Student: The target is a HEAT repeat domain-containing protein from Pontibacter.

Target sequence: MLLQTELAKFWEWAGMTPDTYTENRGLGEWEAEYTEWKTLYKAATEAVEQLNTEFNHDLAQLLVYALAIDNESEQVLKIIEEKLESKLRFVKKAVNSNQPQAKWQVAELLGKVDVENREQLLVNLINRTDDNYVKRRALLSLSKVNQTKAVEIAQKFLKDKDPFLKLVSKEITKRKV

Starting minibinder: SRSLGEVIKLLRKLLKDVKSKKYTNEEKQGARNRIKDLQKEAIIESEQERFRLAEIVYKVKQAIKNN

The predicted pose of the binder on its target:
């Protein structure tokens, strides 16, 4: 598969595997230094087109990895938003993955597109994750989908030690007034 | 005039530079001005994007302060 080949090039360049990426990524940011993004985005587009023809769990998992590593530019997310016709099965796979970087981007997607059951998917994501970026991105999307529910959940984070989760939560709760 | 991805990339480069060597007071002020210019150039289309920019700006400002 073209996407598998393009991902293997990234993993070789990074000196990592899908299984070690989250643990060894650190603060991230370095992924943007990879030079072969153009061919990877082409491969991701072809993968989306194949998923539209026939959903394939192995291919969807590769797309989750592509989403995860593209966490600064979010072009894979844009390809999914614009070209993946039936998003629910992919979204379910991404939110259940062990890739926080894919989770926070899918959380953003759920605020922009009307995927079936998106409110509950966002609530579950906030409640089940230990990653503050995932919580923050999901909470912002939830505020667009159901502001009352977002205000209720944001109460839990008003004194959170993560300064940006706290900031987002304070802003969301102020809007209720 | 720049995409948020491009602005974030440039701010992360500034962060790396500030952490890599000692800056003079003039260089610190130049870095602060660079942050302001990049913030003005960024195209922000959502609350999600606003918070992404705020976080990296905070990190660079802290690195300058600690330099």
């Amino acid at each position: 598969m073209l996407l598998q080949t393009e991902l293997a090039k990234f993993w070789e360049w990074a000196g990592m595997t899908p299984d070690t990426y989250t643990e060894n990524r650190g603060l991230g940011e370095w992924e943007a230094e990879y030079t072969e993004w153009k061919t990877l985005y082409k491969a991701a587009t072809e993968a989306v087109e194949q998923l539209n023809t026939e959903f394939n769990h192995d291919l969807a998992q590769l797309l989750v990895y592509a989403l995860a590593i593209d966490n600064e530019s979010e072009q894979v997310l844009k390809i999914i938003e614009e070209k993946l016709e039936s998003k629910l099965r992919f979204v379910k796979k991404a939110v259940n993955s062990n890739q926080p970087q894919a989770k926070w981007q899918v959380a953003e997607l759920l605020g922009k597109v009307d995927v079936e059951n998106r409110e509950q998917l966002l609530v579950n994501l906030i409640n089940r994750t230990d990653d503050n970026y995932v919580k923050r991105r999901a909470l912002l999307s939830l505020s667009k989908v159901n502001q009352t529910k977002a205000v209720e959940i944001a109460q839990k984070f008003l004194k959170d030690k993560d300064p940006f989760l706290k900031l987002v939560s304070k802003e969301i709760t102020k809007r209720k007034v | 005039s720049r995409s948020l991805g491009e602005v974030i990339k440039l701010l992360r480069k500034l962060l790396k530079d500030v952490k890599s060597k000692k800056y003079t007071n003039e260089e610190k002020q130049g870095a602060r001005n660079r942050i302001k210019d990049l913030q003005k150039e960024a195209i922000i289309e959502s609350e999600q994007e606003r918070f992404r920019l705020a976080e990296i700006v905070y990190k660079v400002k802290q690195a300058i302060k600690n330099n």

Tutor: Every structure and binding outcome here is a prediction, and nothing has been measured.

Student: What does p.Lys16Phe do to the binder?

Tutor: Predicted affinity is essentially unchanged, so the parent sequence stays. Lys16, in helix 1, only grazes target Glu33, and phenylalanine does the same. Elsewhere, binder Arg12 loses its salt bridge to target Glu29, and binder Gln48 a hydrogen bond to target Arg137, at no evident cost.

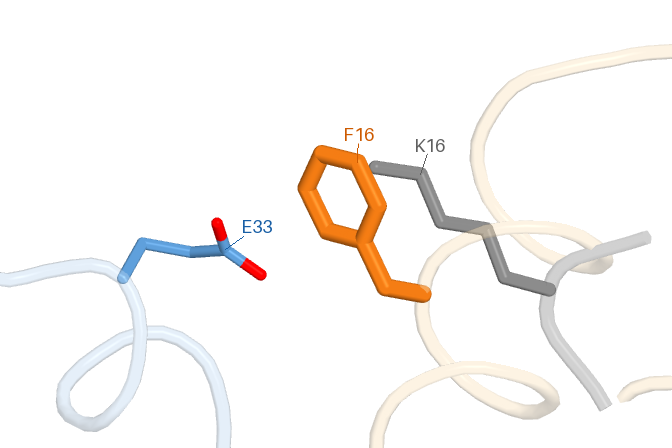
Close-up of p.Lys16Phe near Glu33, with the old side chain gray, the new one orange and target residues blue. Throughout, dashed lines are the polar contacts of just the one model drawn; a bond that most other predictions lack is treated as absent in the text.

Student: And p.Arg12Pro?

Tutor: It underperforms in silico. Arg12, also in helix 1, packs against target Glu29 and Glu72 and forms salt bridges with them. The proline variant has no reliable placement on the target. Proline cannot reach as far and lacks a backbone amide hydrogen, so it probably disturbs the helix too.

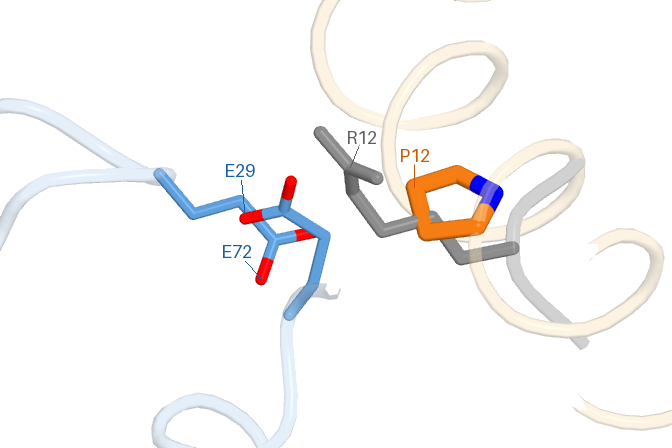
The p.Arg12Pro substitution with target Glu29 and Glu72.

Student: What about p.Arg12Met?

Tutor: Predicted affinity increases, and this becomes the parent sequence. Methionine keeps the packing against target Glu29 and Glu72 without the salt bridges. Binder Lys19 now pairs with Glu29, while binder Gln48 loses a hydrogen bond to target Arg137. Position 12 seems to need a long, helix-friendly side chain more than a charge.

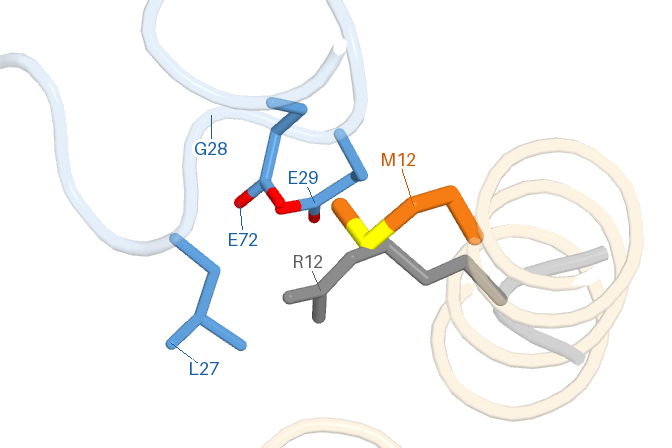
The p.Arg12Met substitution with target Leu27, Gly28, Glu29 and Glu72.

Student: How does p.Ile8Met fare?

Tutor: It is computed to be strongly unfavorable. Ile8, a helical turn before Met12, only brushes target Glu72, yet with methionine the complex is no longer confidently modelled. So faint a contact does not explain the drop.

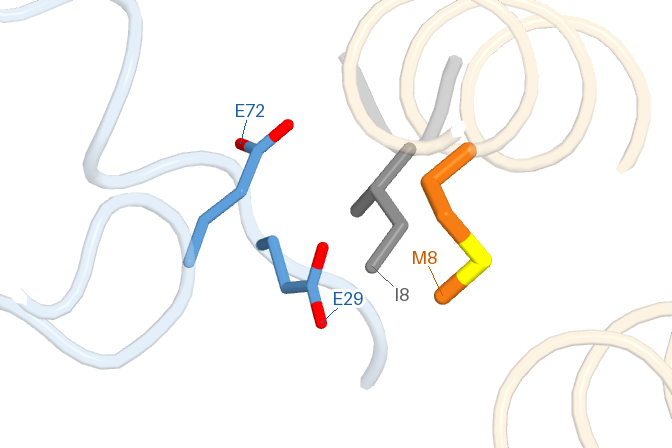
The p.Ile8Met substitution with target Glu29 and Glu72.

Student: What happens with p.Lys19Asn?

Tutor: Predicted affinity decreases sharply. Lys19, further along helix 1, rests against target Leu27 and forms a salt bridge with target Glu29. Asparagine gives no dependable binding mode, probably because a short, neutral side chain can do neither job.

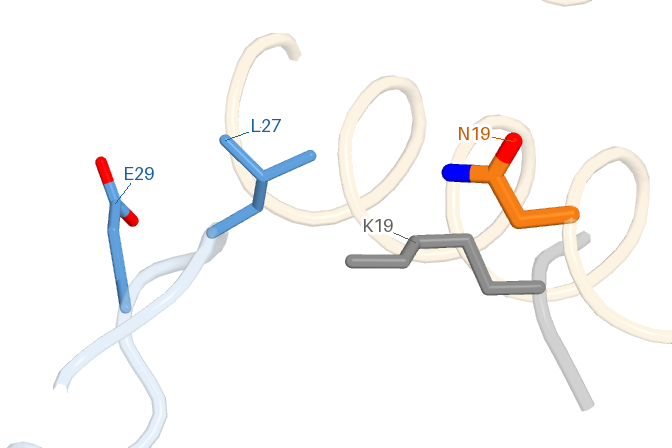
The p.Lys19Asn substitution with target Leu27 and Glu29.

Student: And p.Lys16Glu?

Tutor: This variant underperforms in silico. In the current parent sequence, Lys16 packs against target Glu29 and Glu33 and pairs with Glu33's charge. With glutamate the placement becomes uncertain, plausibly because this acidic patch repels another acid.

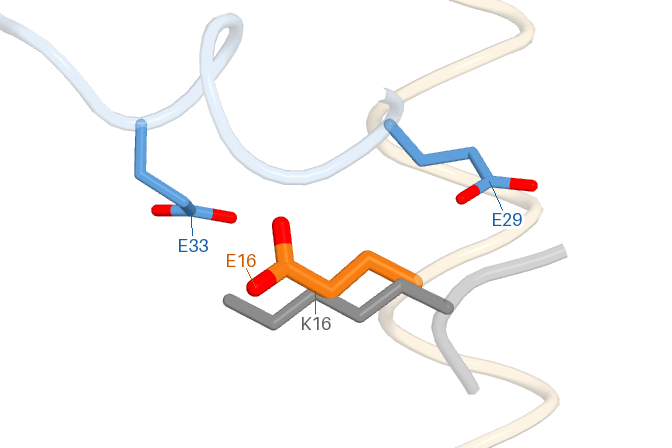
The p.Lys16Glu substitution with target Glu29 and Glu33.

Student: What does p.Arg52Glu do?

Tutor: It is computed to be about neutral and is not kept. Arg52, in helix 3, hydrogen-bonds to the backbone of target Glu72, forms a salt bridge with Glu74 and packs against the like-charged Arg137. Glutamate makes no lasting contact, and the binder docks differently, so the tie does not show that arginine is dispensable in the original arrangement.

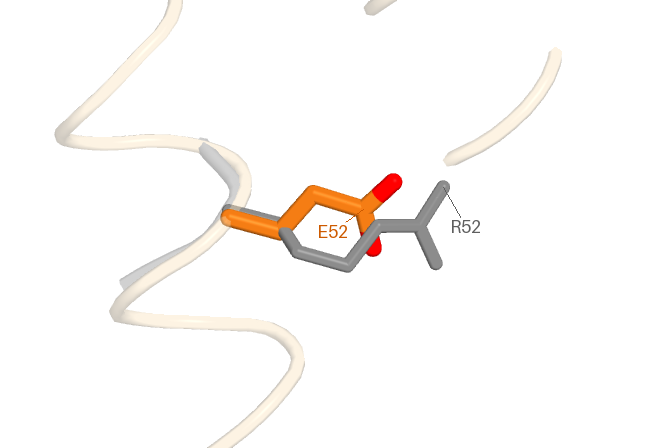
The p.Arg52Glu substitution, with the old binder laid onto the new pose and no target residue close enough to draw.

Student: How about p.Arg50Leu?

Tutor: It underperforms badly in silico. Arg50, in helix 3, forms a salt bridge with target Glu171. Leucine cannot, and no trustworthy pose emerges, suggesting that this charge pair helps position the binder.

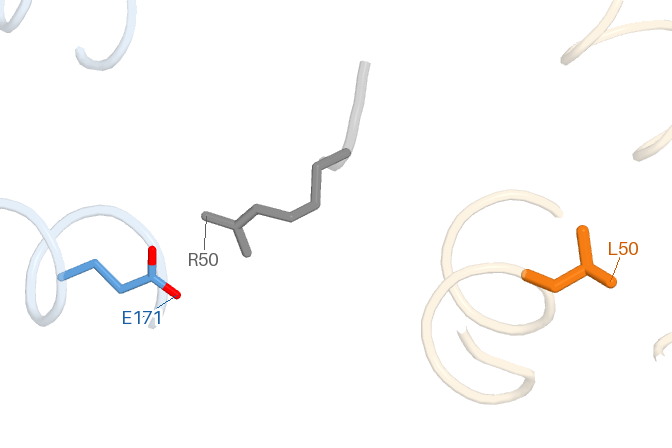
The p.Arg50Leu variant laid onto the earlier design's pose, with target Glu171.

Student: And p.Glu55Met?

Tutor: Predicted affinity hardly moves, and the parent sequence stands. Glu55, in helix 3, lies against target Tyr133, Arg136 and Phe164, with a salt bridge to Arg136. Methionine has no stable contact, and the binder adopts another pose, so it is not simply filling glutamate's role.

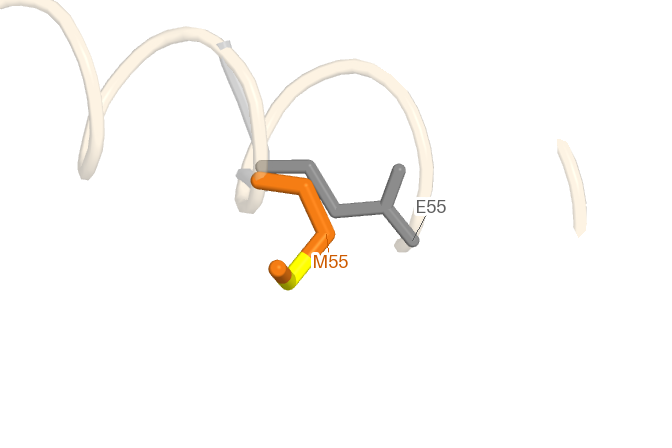
The p.Glu55Met substitution, with the old binder laid onto the new pose and no target residue near enough to draw.

Student: What comes of p.Arg50Ile?

Tutor: Predicted affinity falls steeply. Like leucine, isoleucine offers no charge to target Glu171 and leaves the docking unresolved. Changing the hydrophobic shape apparently does not replace the salt bridge.

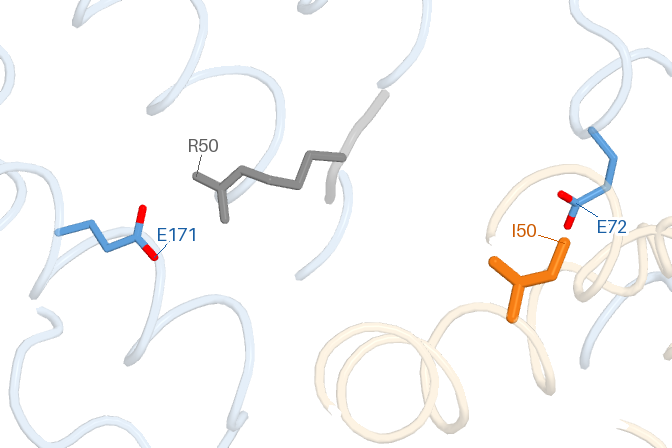
The p.Arg50Ile variant laid onto the earlier design's pose, with target Glu72 and Glu171.

Student: What about p.Glu55Phe?

Tutor: It is computed to be unfavorable. Phenylalanine keeps the contact with target Phe164 but gives up Tyr133 and Arg136. The binder shifts, breaking its Lys19 salt bridge to target Glu29 and its Arg52 packing against target Arg137. Neither hydrophobic replacement preserves the pose, which suggests that glutamate helps set it.

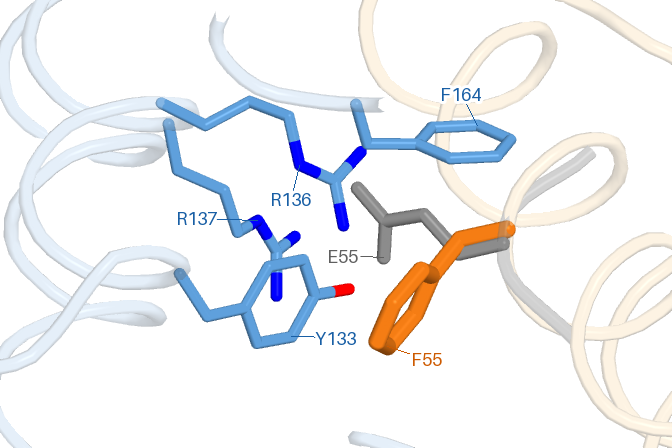
The p.Glu55Phe substitution with target Tyr133, Arg136, Arg137 and Phe164.

Student: And p.Arg50Glu?

Tutor: The variant heavily underperforms in silico. An acid replaces the salt-bridge partner of target Glu171, and no convincing complex forms. Repulsion may contribute, but the neutral replacements also fare very poorly, so losing arginine is the likely common cause.

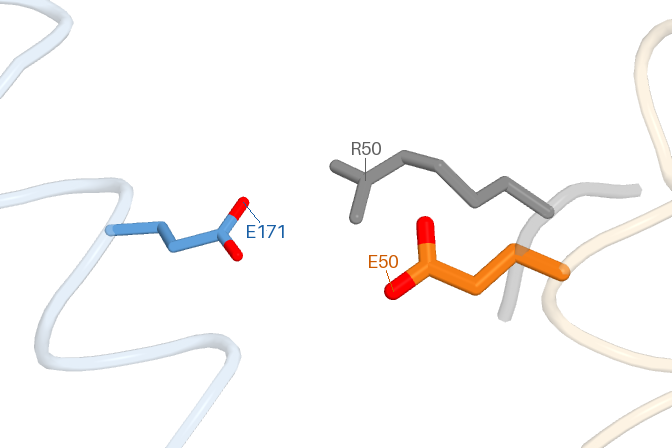
The p.Arg50Glu variant laid onto the earlier design's pose, with target Glu171.

Student: How does p.Lys19Leu compare with the parent sequence?

Tutor: Predicted affinity decreases. The salt bridge to target Glu29 disappears, and the packing against target Leu27 dwindles to a light touch. That remnant may be why leucine costs less than asparagine.

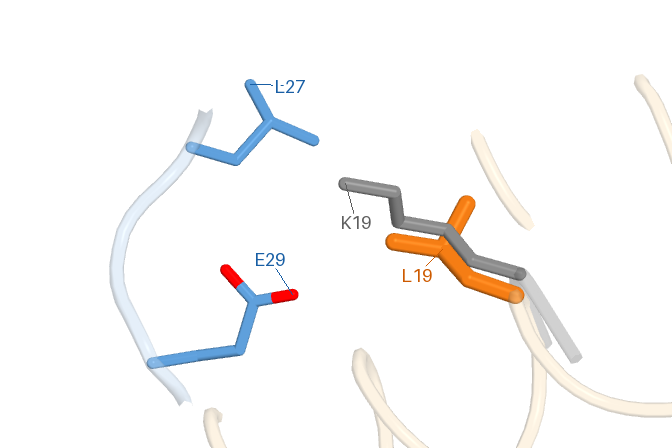
The p.Lys19Leu substitution with target Leu27 and Glu29.

Student: And p.Lys19Ala?

Tutor: It is computed to be highly unfavorable. A methyl group supplies neither lysine's reach toward target Leu27 nor its charge for Glu29, and the binder's position becomes doubtful. Together, the variants here suggest that both length and charge matter.

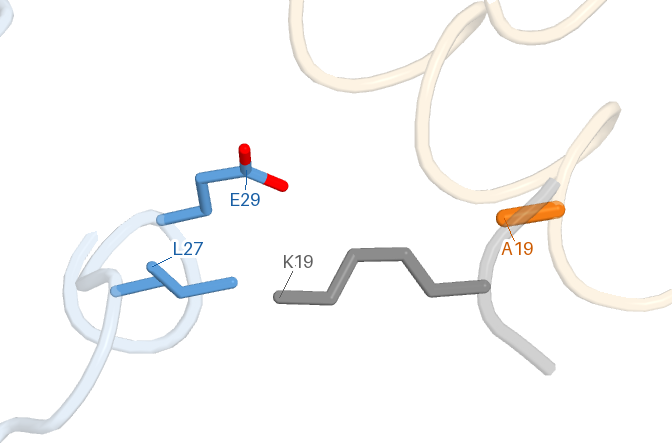
The p.Lys19Ala substitution with target Leu27 and Glu29.

Student: What does p.Lys59Arg do?

Tutor: It outperforms in silico by a wide margin and becomes the parent sequence, alongside Met12. Lys59, in helix 3, packs against target Leu27 and Tyr133 and hydrogen-bonds to Tyr133. Arginine retains that bond and the Leu27 packing, adding a hydrogen bond to the Leu27 backbone and a salt bridge with target Glu72. Its broad guanidinium group probably serves several partners more easily than lysine's amine. Binder Lys16 also gains packing against target Trp30, and binder Lys19 against target Glu29.

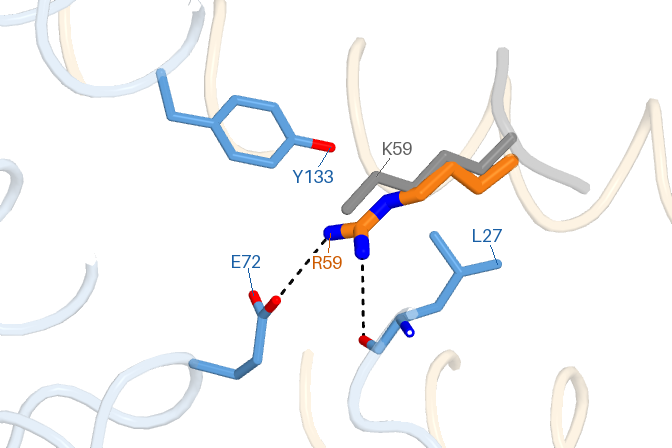
The p.Lys59Arg substitution with target Leu27, Glu72 and Tyr133.

Student: What does p.Lys16Phe do in this background?

Tutor: Predicted affinity increases, and the substitution is carried forward. Phenylalanine gives up the salt bridge to target Glu33 but keeps the packing against Glu29, Trp30 and Glu33, while binder Lys13 gains a hydrogen bond to the backbone of target Ala32. In the starting design, position 16 scarcely met the target. Now it lies against a tryptophan, which may be why an aromatic ring pays off.

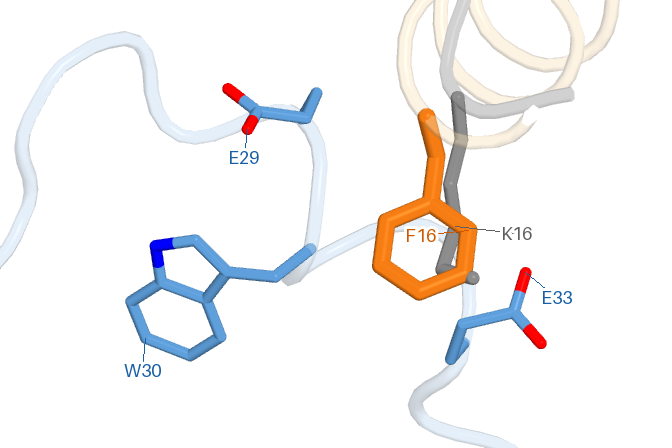
The p.Lys16Phe substitution with target Glu29, Trp30 and Glu33.

Student: And p.Phe51Ser?

Tutor: Predicted affinity decreases greatly. Phe51, in helix 3, nestles against target Arg136, Leu140, Leu167 and Val168, whereas serine holds no contact. Binder Lys13, Glu47 and Gln48 also lose interactions, and new ones, from binder Ile8 to target Ser73 and binder Lys9 to target Trp37 and Asp70, do not compensate. Serine is probably too small and polar to cover this largely hydrophobic patch.

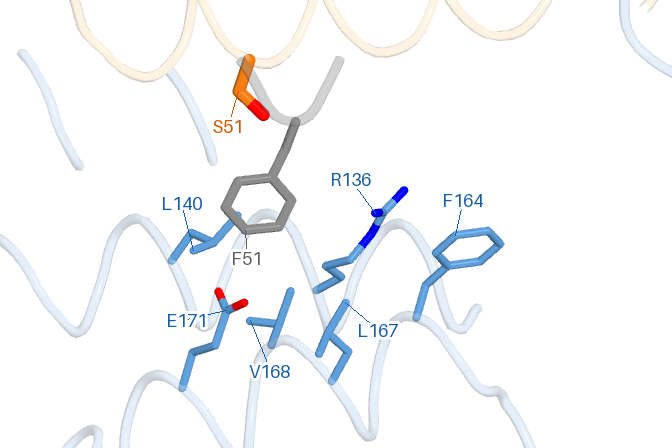
The p.Phe51Ser substitution with target Arg136, Leu140, Phe164, Leu167, Val168 and Glu171.

Student: What about p.Leu15Thr?

Tutor: It performs about equally in silico, so leucine stays. Either side chain packs from helix 1 against target Glu29. Binder Arg59 gains a salt bridge to Glu29 but stops packing against target Tyr133, and binder Lys19 loses its packing against Glu29. These changes may roughly cancel.

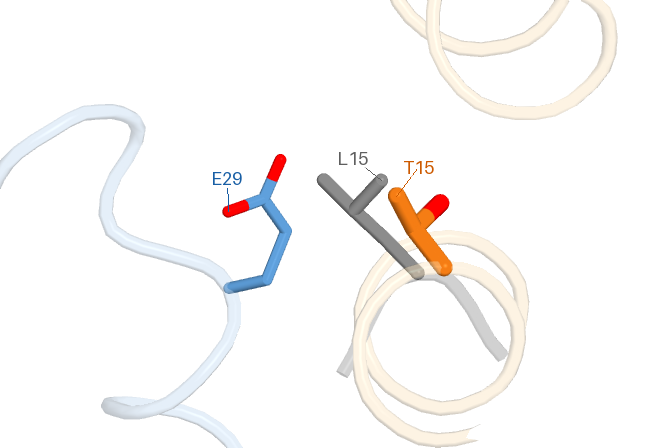
The p.Leu15Thr substitution with target Glu29.

Student: Which design is best overall?

Tutor: The one carrying p.Arg12Met/p.Lys16Phe/p.Lys59Arg, which far outperforms the starting design in silico and has a confidently modelled interface.

Final sequence: SRSLGEVIKLLMKLLFDVKSKKYTNEEKQGARNRIKDLQKEAIIESEQERFRLAEIVYRVKQAIKNN

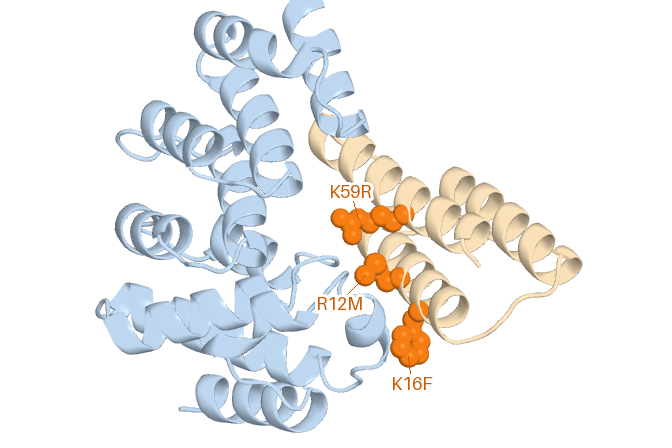
The whole final complex, with the target pale blue, the binder pale orange and side chains that differ from the start as orange spheres.

Student: What does this target want from a binder?

Tutor: The predictions favor an interface carried by helices 1 and 3. On helix 1, they favor methionine at 12 against target Gly28, Glu29 and Glu72, a long positive side chain at 19 for Glu29, and phenylalanine at 16 once it can reach Trp30. Position 15 tolerates threonine.

On helix 3, they favor a large hydrophobic residue at 51 over target Leu140, Leu167 and Val168, arginine at 50 for Glu171, and arginine at 59. In the final model Arg59 holds only target Tyr133, so its bonds to Leu27 and Glu72 are less certain. Arg52 and Glu55, paired with target Glu74 and Arg136 respectively, appear to help fix the pose.

The predictions argue against methionine at 8, proline at 12, an acid at 16, serine at 51 and phenylalanine at 55, and especially against removing the positive charge at 19 or 50.